# Nanobody substitutions against a transposase-like Mu C-terminal domain protein

The nanobody covered a patch where the target's N-terminal helix lay beside a β-strand, presenting aromatic and aliphatic side chains next to exposed backbone. The target was a transposase-like Mu C-terminal domain-containing protein from Chloroflexota.

Target sequence: MLHQHLSRLYATIYSRGEIEVERFCVKQPSMLRGRIAGRLRFYDGSTLEFEEILELQKTRRITKVYYKYHYQHADGTLVFRYDNAPHHPEVPTFPDHLHIEDRVEAAEPPDLSDVLRKIDGLLYPTGQREGTPDKRGGEEDDA

Starting nanobody: DVQLVESGGGLVQPGGSLRLSCAASESISDDNVMAWYRQGPGEQRELVAVIFTEGFTIYADSVKGRFTISRDNAKNMVYLLMSNLRPEDTAVYYCNRNPRRPWGQGTQVTVSS

Folding the sequences together gives this model.
Amino acid sequence: MLHQHLSRLYATIYSRGEIEVERFCVKQPSMLRGRIAGRLRFYDGSTLEFEEILELQKTRRITKVYYKYHYQHADGTLVFRYDNAPHHPEVPTFPDHLHIEDRVEAAEPPDLSDVLRKIDGLLYPTGQREGTPDKRGGEEDDA
Amino acid sequence: DVQLVESGGGLVQPGGSLRLSCAASESISDDNVMAWYRQGPGEQRELVAVIFTEGFTIYADSVKGRFTISRDNAKNMVYLLMSNLRPEDTAVYYCNRNPRRPWGQGTQVTVSS
């Protein structure tokens, strides 16, 4: 069960040649729980730190019971963070929420692919993406 | 940047075994995911095996039960033990740490009678 989720995360991250993986940790503290955490660095020096806690349900399905996706500038200034810590009961999507700068907004729970697409939008805001060949393809890079 | 050098390839008969080695130029730790890929003639590079922290591993379906990835962080080494080799395992094998980093030259494995 955890293997399928890990395989999808690995493929999501490692198909993107623009990412440097600084840390990618997997721990399984019990038969029913897994913890995945990592730190990704992008071309502009910005970073995404992510953490997911997964729980195996009675139905043999895996659910993500905790998550945090924290994206910041190279200087450490927060850009956005998705998390489900139960500190914001005022948002309609409680406990799921999104920090943008100094605000908290409602948000549906994302997966890592959703977060990476949001980051892509921030990194490539120009029309250069229109008509561009598939950018998901890996490229060999000497950097 | 960490440089990775693959070795241990060669010519082997079907059913044989080989151990591939990947030497890293800098320290590797449990926080580093390490992987083996391979590329056959005229094919795209494909994932073979991944080793995560605490020895957690993932294998391509085509190699499950035959290949074992392992690591020795004290020696900055990653290994791929290949058993019961088949002609379709013929490829150049590459070690990988990071999607952005350049691929090494790899090590050729040829399985033939």

All structures were predicted, and every binding outcome was computed from them rather than measured. Numbering runs sequentially along each chain and follows no antibody scheme. Each step made substitutions in the reference, meaning the best binder up to that point, beginning with the starting nanobody.

## 1. Val50 to Pro, Phe56 to Thr

In CDR2, Val50 had rested on target Tyr10, and Phe56 on target Leu2, His3, Leu6 and Val26. The substitutions yielded a binder predicted to grip the target far less firmly than the reference. No reliable complex emerged. Proline may have distorted the binder's strand, or threonine may have covered too little hydrophobic surface.

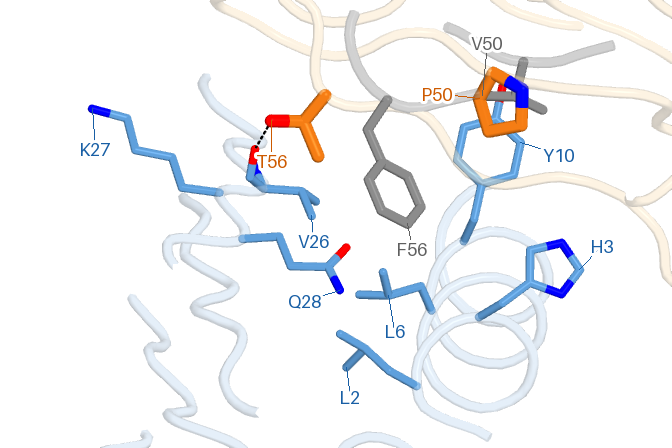
Phe56 to Thr and Val50 to Pro near target Leu6, Tyr10 and Val26, with old side chains gray, new ones orange and target residues blue. Only one of the repeated predictions is pictured each time, with dashes for its possible hydrogen bonds; the text goes by what most predictions agree on, which may be fewer bonds.

## 2. Val33 to Leu, Arg100 to Tyr, Arg101 to Asn

Val33 had touched target Tyr10 and Phe24. Arg100 had hydrogen-bonded to the target backbone at Glu18 and Ile19 and leaned on target Tyr43, while Arg101 grazed target Glu20. Predicted affinity was severely compromised. The binder could not be placed with confidence, so the contacts offered no explanation.

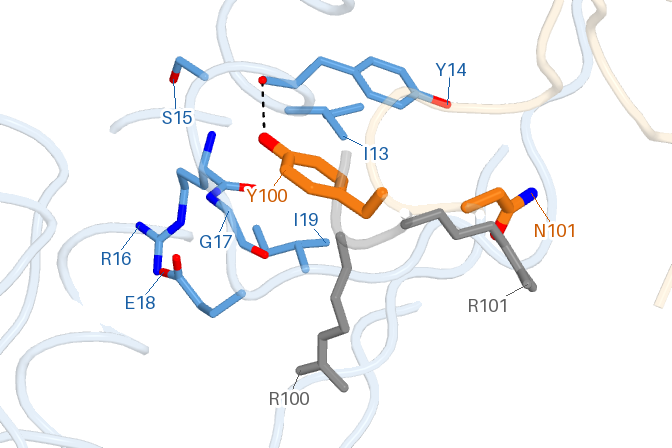
Arg100 to Tyr and Arg101 to Asn beside the target stretch from Ile13 through Ile19.

## 3. Asp31 to Phe, Phe56 to Leu, Arg101 to Tyr

Asp31 had lain against target Arg23 and Cys25, its backbone bonded to that of target Phe24. Phe56 had bridged the target's helix and strand, and Arg101 had been peripheral. Carrying these substitutions, the binder was greatly impaired in modelled binding. Its position was uncertain, and no single change could be blamed.

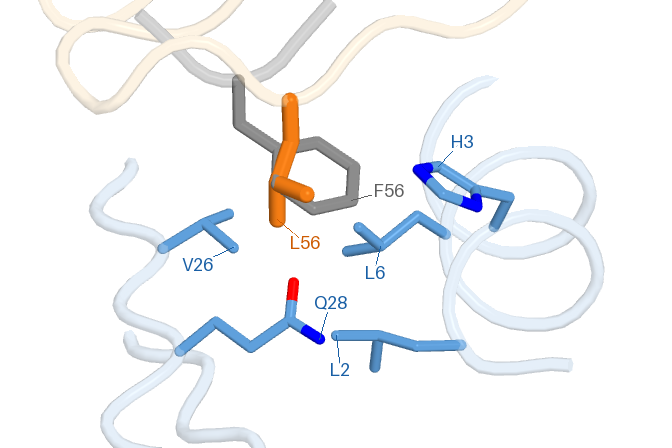
Phe56 to Leu among target Leu2, His3, Leu6, Val26 and Gln28.

## 4. Val33 to Ile, Ile58 to Val

Val33 had met target Tyr10 and Phe24, and Ile58 had met target Leu6 and Ser7. This conservative pair produced much looser predicted binding than the reference, with no dependable binding mode. Both isoleucine here and leucine in step 2 enlarged binder position 33, so space beside the target's rings may have been tight, though neither was tested alone.

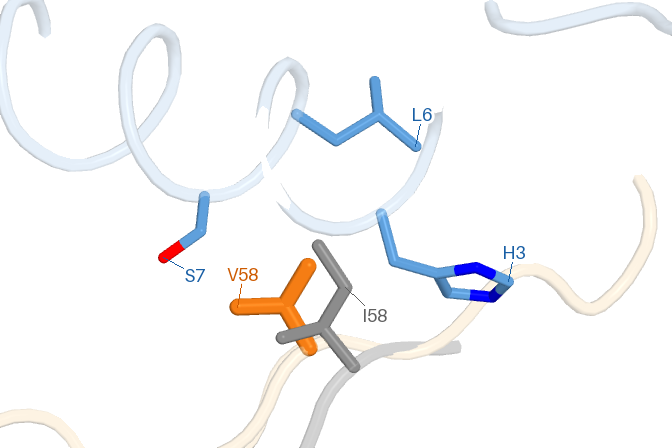
Ile58 to Val beside target His3, Leu6 and Ser7.

## 5. Thr53 to Ser, Pro102 to Ala

Thr53 in CDR2 had touched target Cys25 and hydrogen-bonded to the backbone of target Val26. Pro102 in CDR3 had made no lasting contact. The pair yielded a binder expected to grip more firmly, and it became the reference.

Ser53 kept both interactions, and Ala102 likewise stayed off the target. Binder Asn98 gained packing against target Val21, as did binder Arg100 against target Glu18, while binder Asp31 left target Cys25. Removing proline may have let CDR3 settle differently, but the two substitutions were not separated.

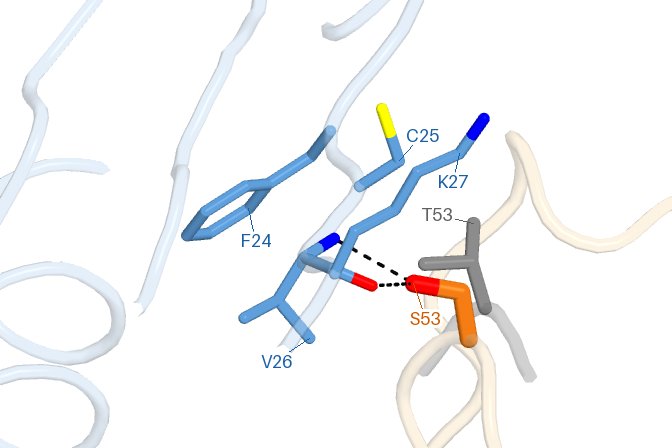
Thr53 to Ser along target Phe24, Cys25, Val26 and Lys27.

## 6. Ile58 to Asp, Arg97 to Gly

Ile58 had covered target Leu6 and Ser7, and Arg97 had only brushed target Tyr14. Computed affinity was heavily compromised, and no trustworthy complex formed. A carboxylate beside a leucine could have been costly to bury, and glycine could have loosened CDR3.

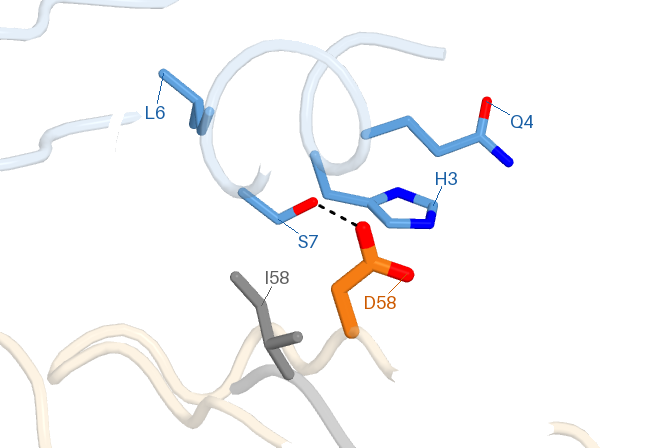
Ile58 to Asp facing target His3, Gln4, Leu6 and Ser7.

## 7. Asp31 to Thr, Asn32 to Asp, Thr57 to Ala

Asp31 had contacted target Arg23 and the backbone of target Phe24. Asn32 and Thr57 had just reached target Phe24 and His3, respectively. With these changes, the binder was strongly impaired in predicted binding relative to the reference.

Thr31 preserved the old contacts, Asp32 made no steady ones, and the Ala57 backbone hydrogen-bonded to target His3. Packing against target Glu18, Glu20 and Cys25 disappeared elsewhere, suggesting a poorer fit along the strand.

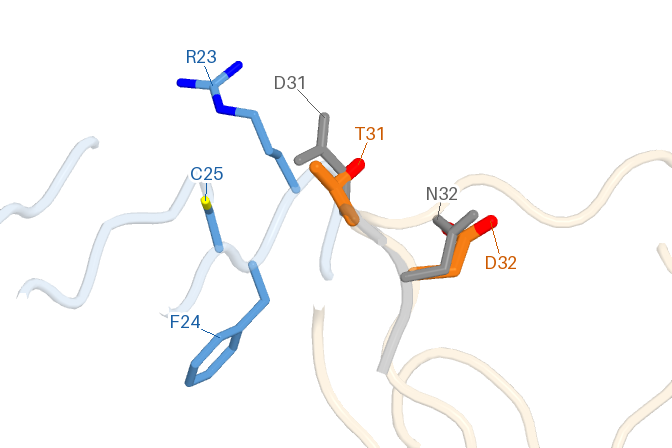
Asp31 to Thr and Asn32 to Asp near target Arg23, Phe24 and Cys25.

## 8. Phe56 to Ile, Ile58 to Thr, Pro99 to Leu

Phe56 had spanned target Leu2, His3, Leu6, Val26 and Gln28, and Ile58 had covered target Leu6 and Ser7. Pro99 in CDR3 had sat on target Tyr14 and Val21. Together the substitutions produced tighter predicted binding, and all were carried into the new reference.

Ile56 retained only target His3 and Val26, and Thr58 touched target His3. Leu99 kept proline's partners and also reached target Tyr10 and Ile13. Binder Asp30 gained a salt bridge to target Lys27, while binder Tyr37 and Arg101 met target Tyr14 and Gly17, respectively. Leucine plausibly filled the hydrophobic space between helix and strand better, although the gain belonged to the whole set.

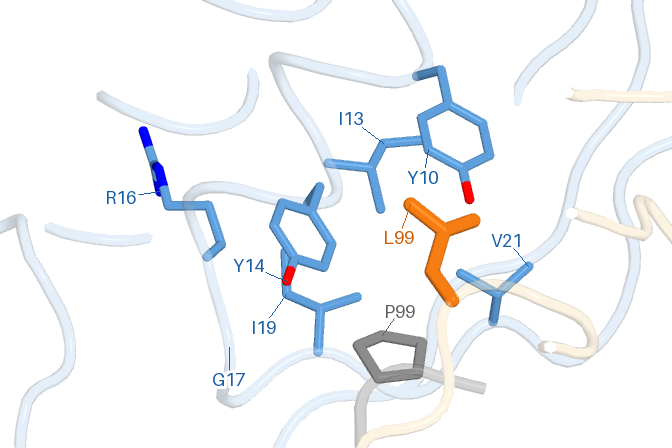
Pro99 to Leu among target Tyr10, Ile13, Tyr14 and Val21.

## 9. Asp31 to Glu, Ser53 to Tyr, Ile56 to Leu

Asp31 had engaged target Arg23 and Phe24, Ser53 had bonded to the backbone of target Val26, and Ile56 had touched target His3 and Val26. The resulting binder was predicted to grip far less firmly than the reference.

Glu31 kept the backbone bond but lost target Arg23, and Leu56 added target Leu6. Tyr53 lay against target Val26 without the hydrogen bond. Binder Asp30 and Glu54 both lost target Lys27, perhaps because the bulky tyrosine held that part of the target away.

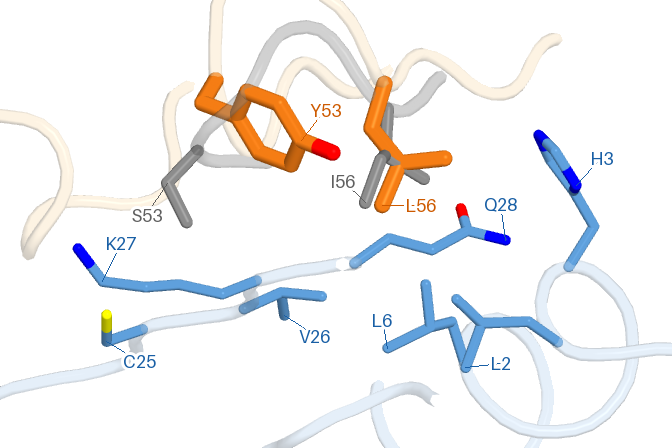
Ile56 to Leu and Ser53 to Tyr near target His3, Leu6, Val26 and Lys27.

## 10. Phe52 to Ile, Ile56 to Phe, Thr57 to His

Phe52 had nestled among target Leu6, Tyr10, Phe24 and Val26. Ile56 had touched target His3 and Val26, and the Thr57 backbone had bonded to that histidine. Modelled affinity was badly compromised, with no convincing placement. Earlier references had accommodated Phe56, so losing the ring at binder position 52 seemed a likelier cause, although His57 could also have contributed.

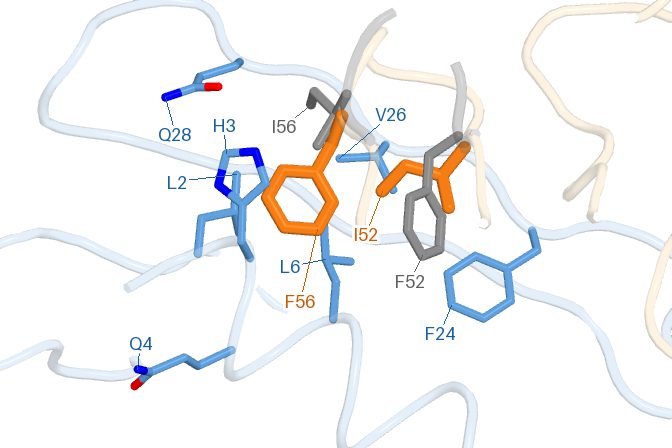
Phe52 to Ile and Ile56 to Phe, laid onto the earlier design's pose, near target His3, Leu6, Phe24 and Val26.

## 11. Asp31 to Thr, Glu54 to Gly, Ala102 to Pro

Asp31 had met target Arg23 and Phe24. Glu54 had lain along target Lys27 and bonded to the backbone of target Gln28, while Ala102 had no steady partner. Carrying this set, the binder was markedly impaired in expected binding, falling far behind the reference.

Thr31 kept the contacts, Gly54 merely skimmed target Val26, and Pro102 stayed clear. The binder also lost its Asp30 salt bridge, its Tyr37 packing against target Tyr10 and its Thr57 bond to target His3. Glycine may have removed an anchor for CDR2, and the restored proline may have undone the gain of step 5.

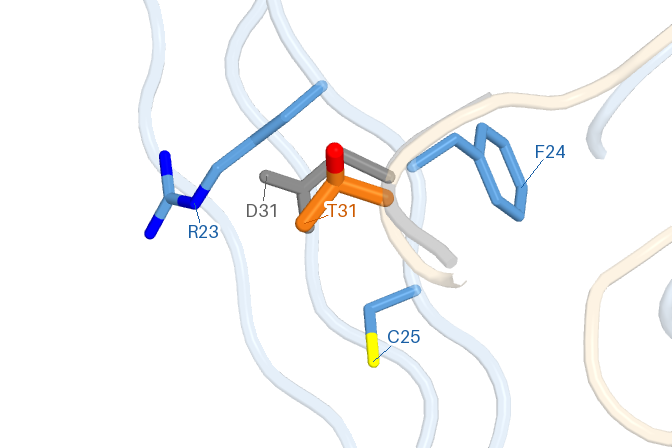
Asp31 to Thr beside target Arg23, Phe24 and Cys25.

## 12. Asn96 to Tyr, Leu99 to Phe

Asn96 had hardly reached target Tyr10, whereas Leu99 had fitted among target Tyr10, Ile13, Tyr14 and Val21. The pair produced far looser computed binding than the reference.

The binder shifted, with Tyr96 on target Tyr14 and Phe99 out at target Glu22. Binder Arg101 found new hydrogen bonds to the target backbone, but binder Asp30 and Asp31 lost their hold on the strand. The two rings were probably too bulky together for the original fit.

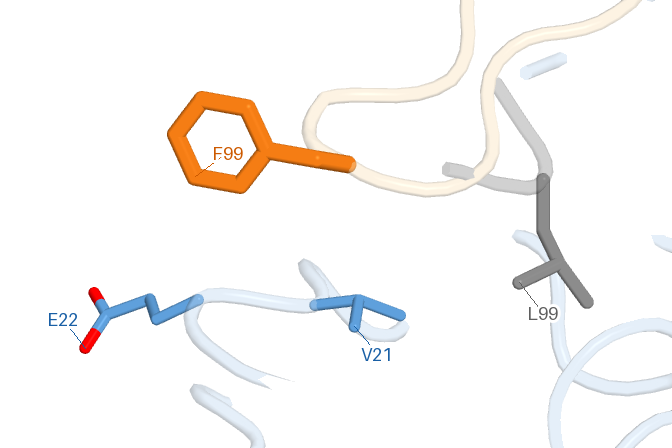
Leu99 to Phe near target Val21 and Glu22, with the old binder laid onto the new pose.

## 13. Val50 to Met, Phe52 to Leu

Both old residues had pressed against target Tyr10, and Phe52 also against target Leu6, Phe24 and Val26. The substitutions gave a binder modelled to grip much less firmly, and its orientation was unresolved. Both replacements were hydrophobic, which suggested that shape mattered here as well.

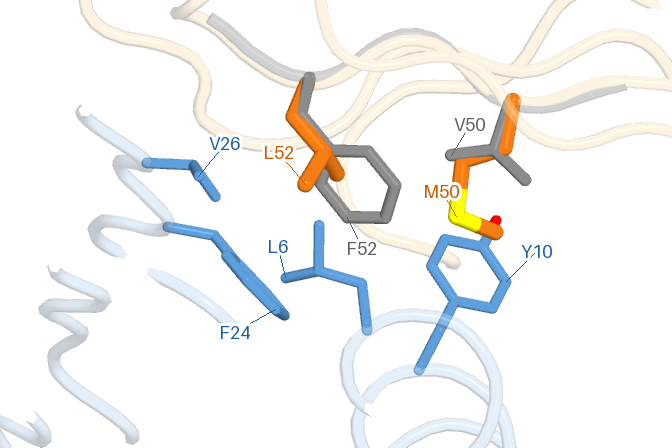
Phe52 to Leu and Val50 to Met, laid onto the earlier design's pose, among target Leu6, Tyr10, Phe24 and Val26.

## 14. Asp30 to Tyr, Phe52 to Gly, Ile56 to Leu

Asp30 had paired with target Lys27, Phe52 had occupied the hydrophobic patch between helix and strand, and Ile56 had touched target His3 and Val26. Predicted affinity was greatly compromised.

Tyr30 found no steady partner, Gly52 scarcely met target Tyr10, and Leu56 lay on target His3, Leu6 and Tyr10. The binder moved and lost hydrogen bonds to target Tyr10 and Phe24, plausibly because both the central ring and the salt bridge were gone.

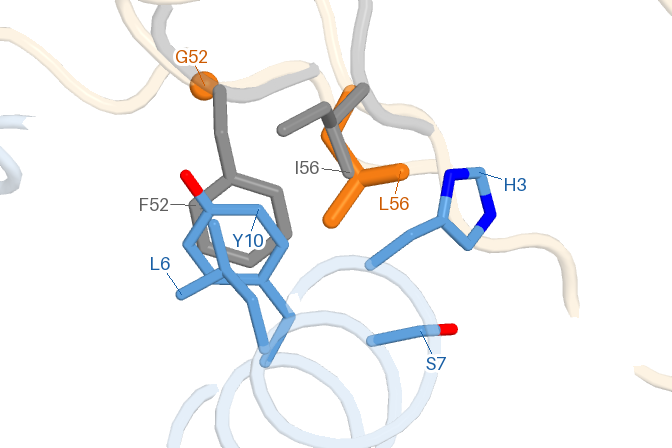
Ile56 to Leu and Phe52 to Gly near target His3, Leu6 and Tyr10, with the old binder laid onto the new pose.

## 15. Val50 to Asp, Asn96 to Tyr

Val50 had supported target Tyr10, which Asn96 only grazed. With this pair, the binder was severely impaired in computed binding, and no credible complex was found. A charge against the target's ring was probably unfavorable, and Tyr96 may have added crowding, as suspected in step 12.

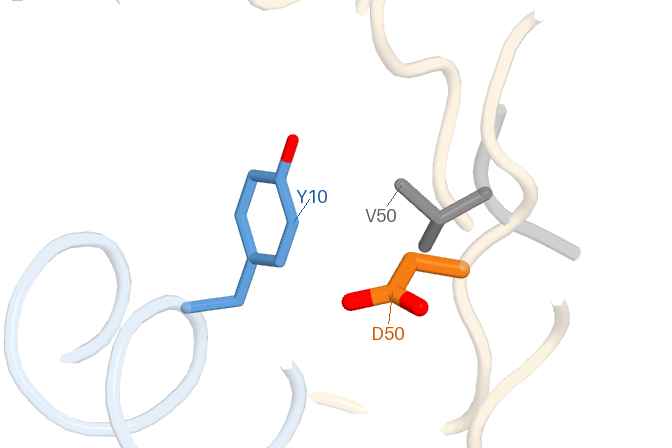
Val50 to Asp next to target Tyr10.

## 16. Phe52 to Tyr, Ser53 to Val

Phe52 had sat among target Leu6, Tyr10, Phe24 and Val26, and Ser53 had bonded to that valine's backbone. The substitutions produced much looser predicted binding, without a well-defined complex. Tyrosine may have brought a hydroxyl into a nonpolar site, while valine removed one that likely served the hydrogen bond.

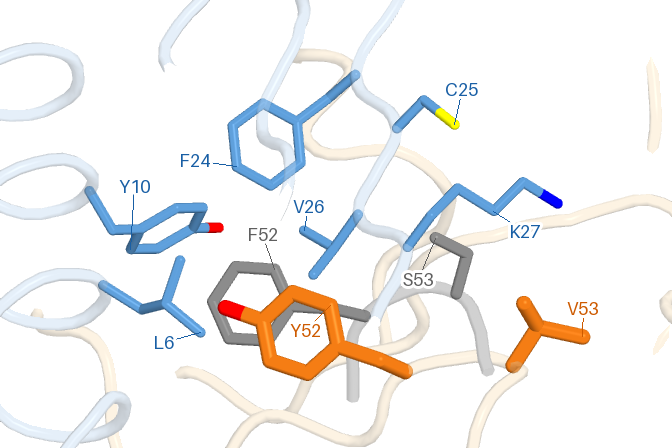
Phe52 to Tyr and Ser53 to Val near target Leu6, Tyr10, Phe24 and Val26.

## 17. Asn32 to Arg, Thr58 to Ile, Arg101 to Ser

Asn32 had brushed target Phe24, Thr58 had touched target His3, and Arg101 had rested on target Gly17. The set yielded a binder expected to grip far less firmly than the reference. It could not be positioned reliably, which left the loss unexplained.

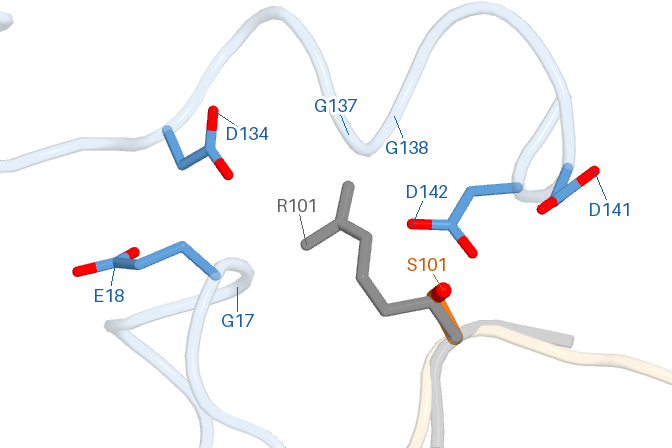
Arg101 to Ser, laid onto the earlier design's pose, near target Gly17 and Glu18.

## The resulting design

The best design overall came from step 8, and its predicted binding was far better than that of the start. It carried Thr53 to Ser, Phe56 to Ile, Ile58 to Thr, Pro99 to Leu and Pro102 to Ala.

Final nanobody: DVQLVESGGGLVQPGGSLRLSCAASESISDDNVMAWYRQGPGEQRELVAVIFSEGITTYADSVKGRFTISRDNAKNMVYLLMSNLRPEDTAVYYCNRNLRRAWGQGTQVTVSS

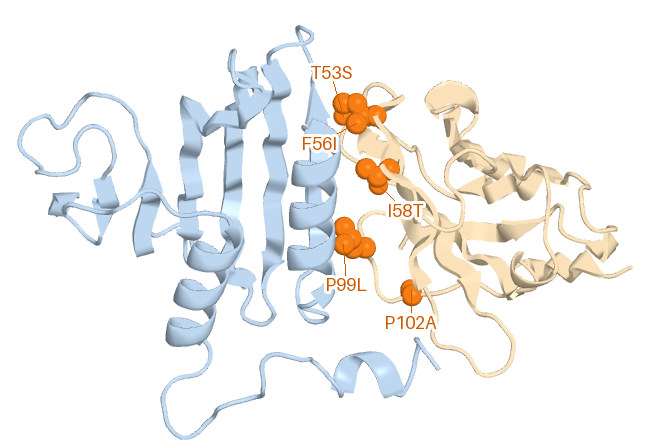
The whole final complex, with the target pale blue, the binder pale orange and side chains that differ from the start as orange spheres.

## What the target wanted from a binder

Because substitutions always came in groups, preferences at single positions were inferred. The predictions favored a closely fitted hydrophobic core around target Tyr10: binder Phe52, compact valines at 33 and 50, and framework Tyr37 and Leu47, with Tyr37 adding a hydrogen bond. Binder Leu99, introduced alongside Ile56 and Thr58, extended this core toward target Ile13.

Along the target strand, the predictions favored polar anchors. Binder Asp31 and Asn98 bonded to exposed backbone, as did a small hydroxyl-bearing residue at binder position 53, while the binder's acidic Asp30 and Glu54 engaged target Lys27.

The predictions disfavored sets that replaced binder Phe52 or Val50, enlarged Val33, put rings at binder positions 53, 96 or 99, or removed the acids beside target Lys27.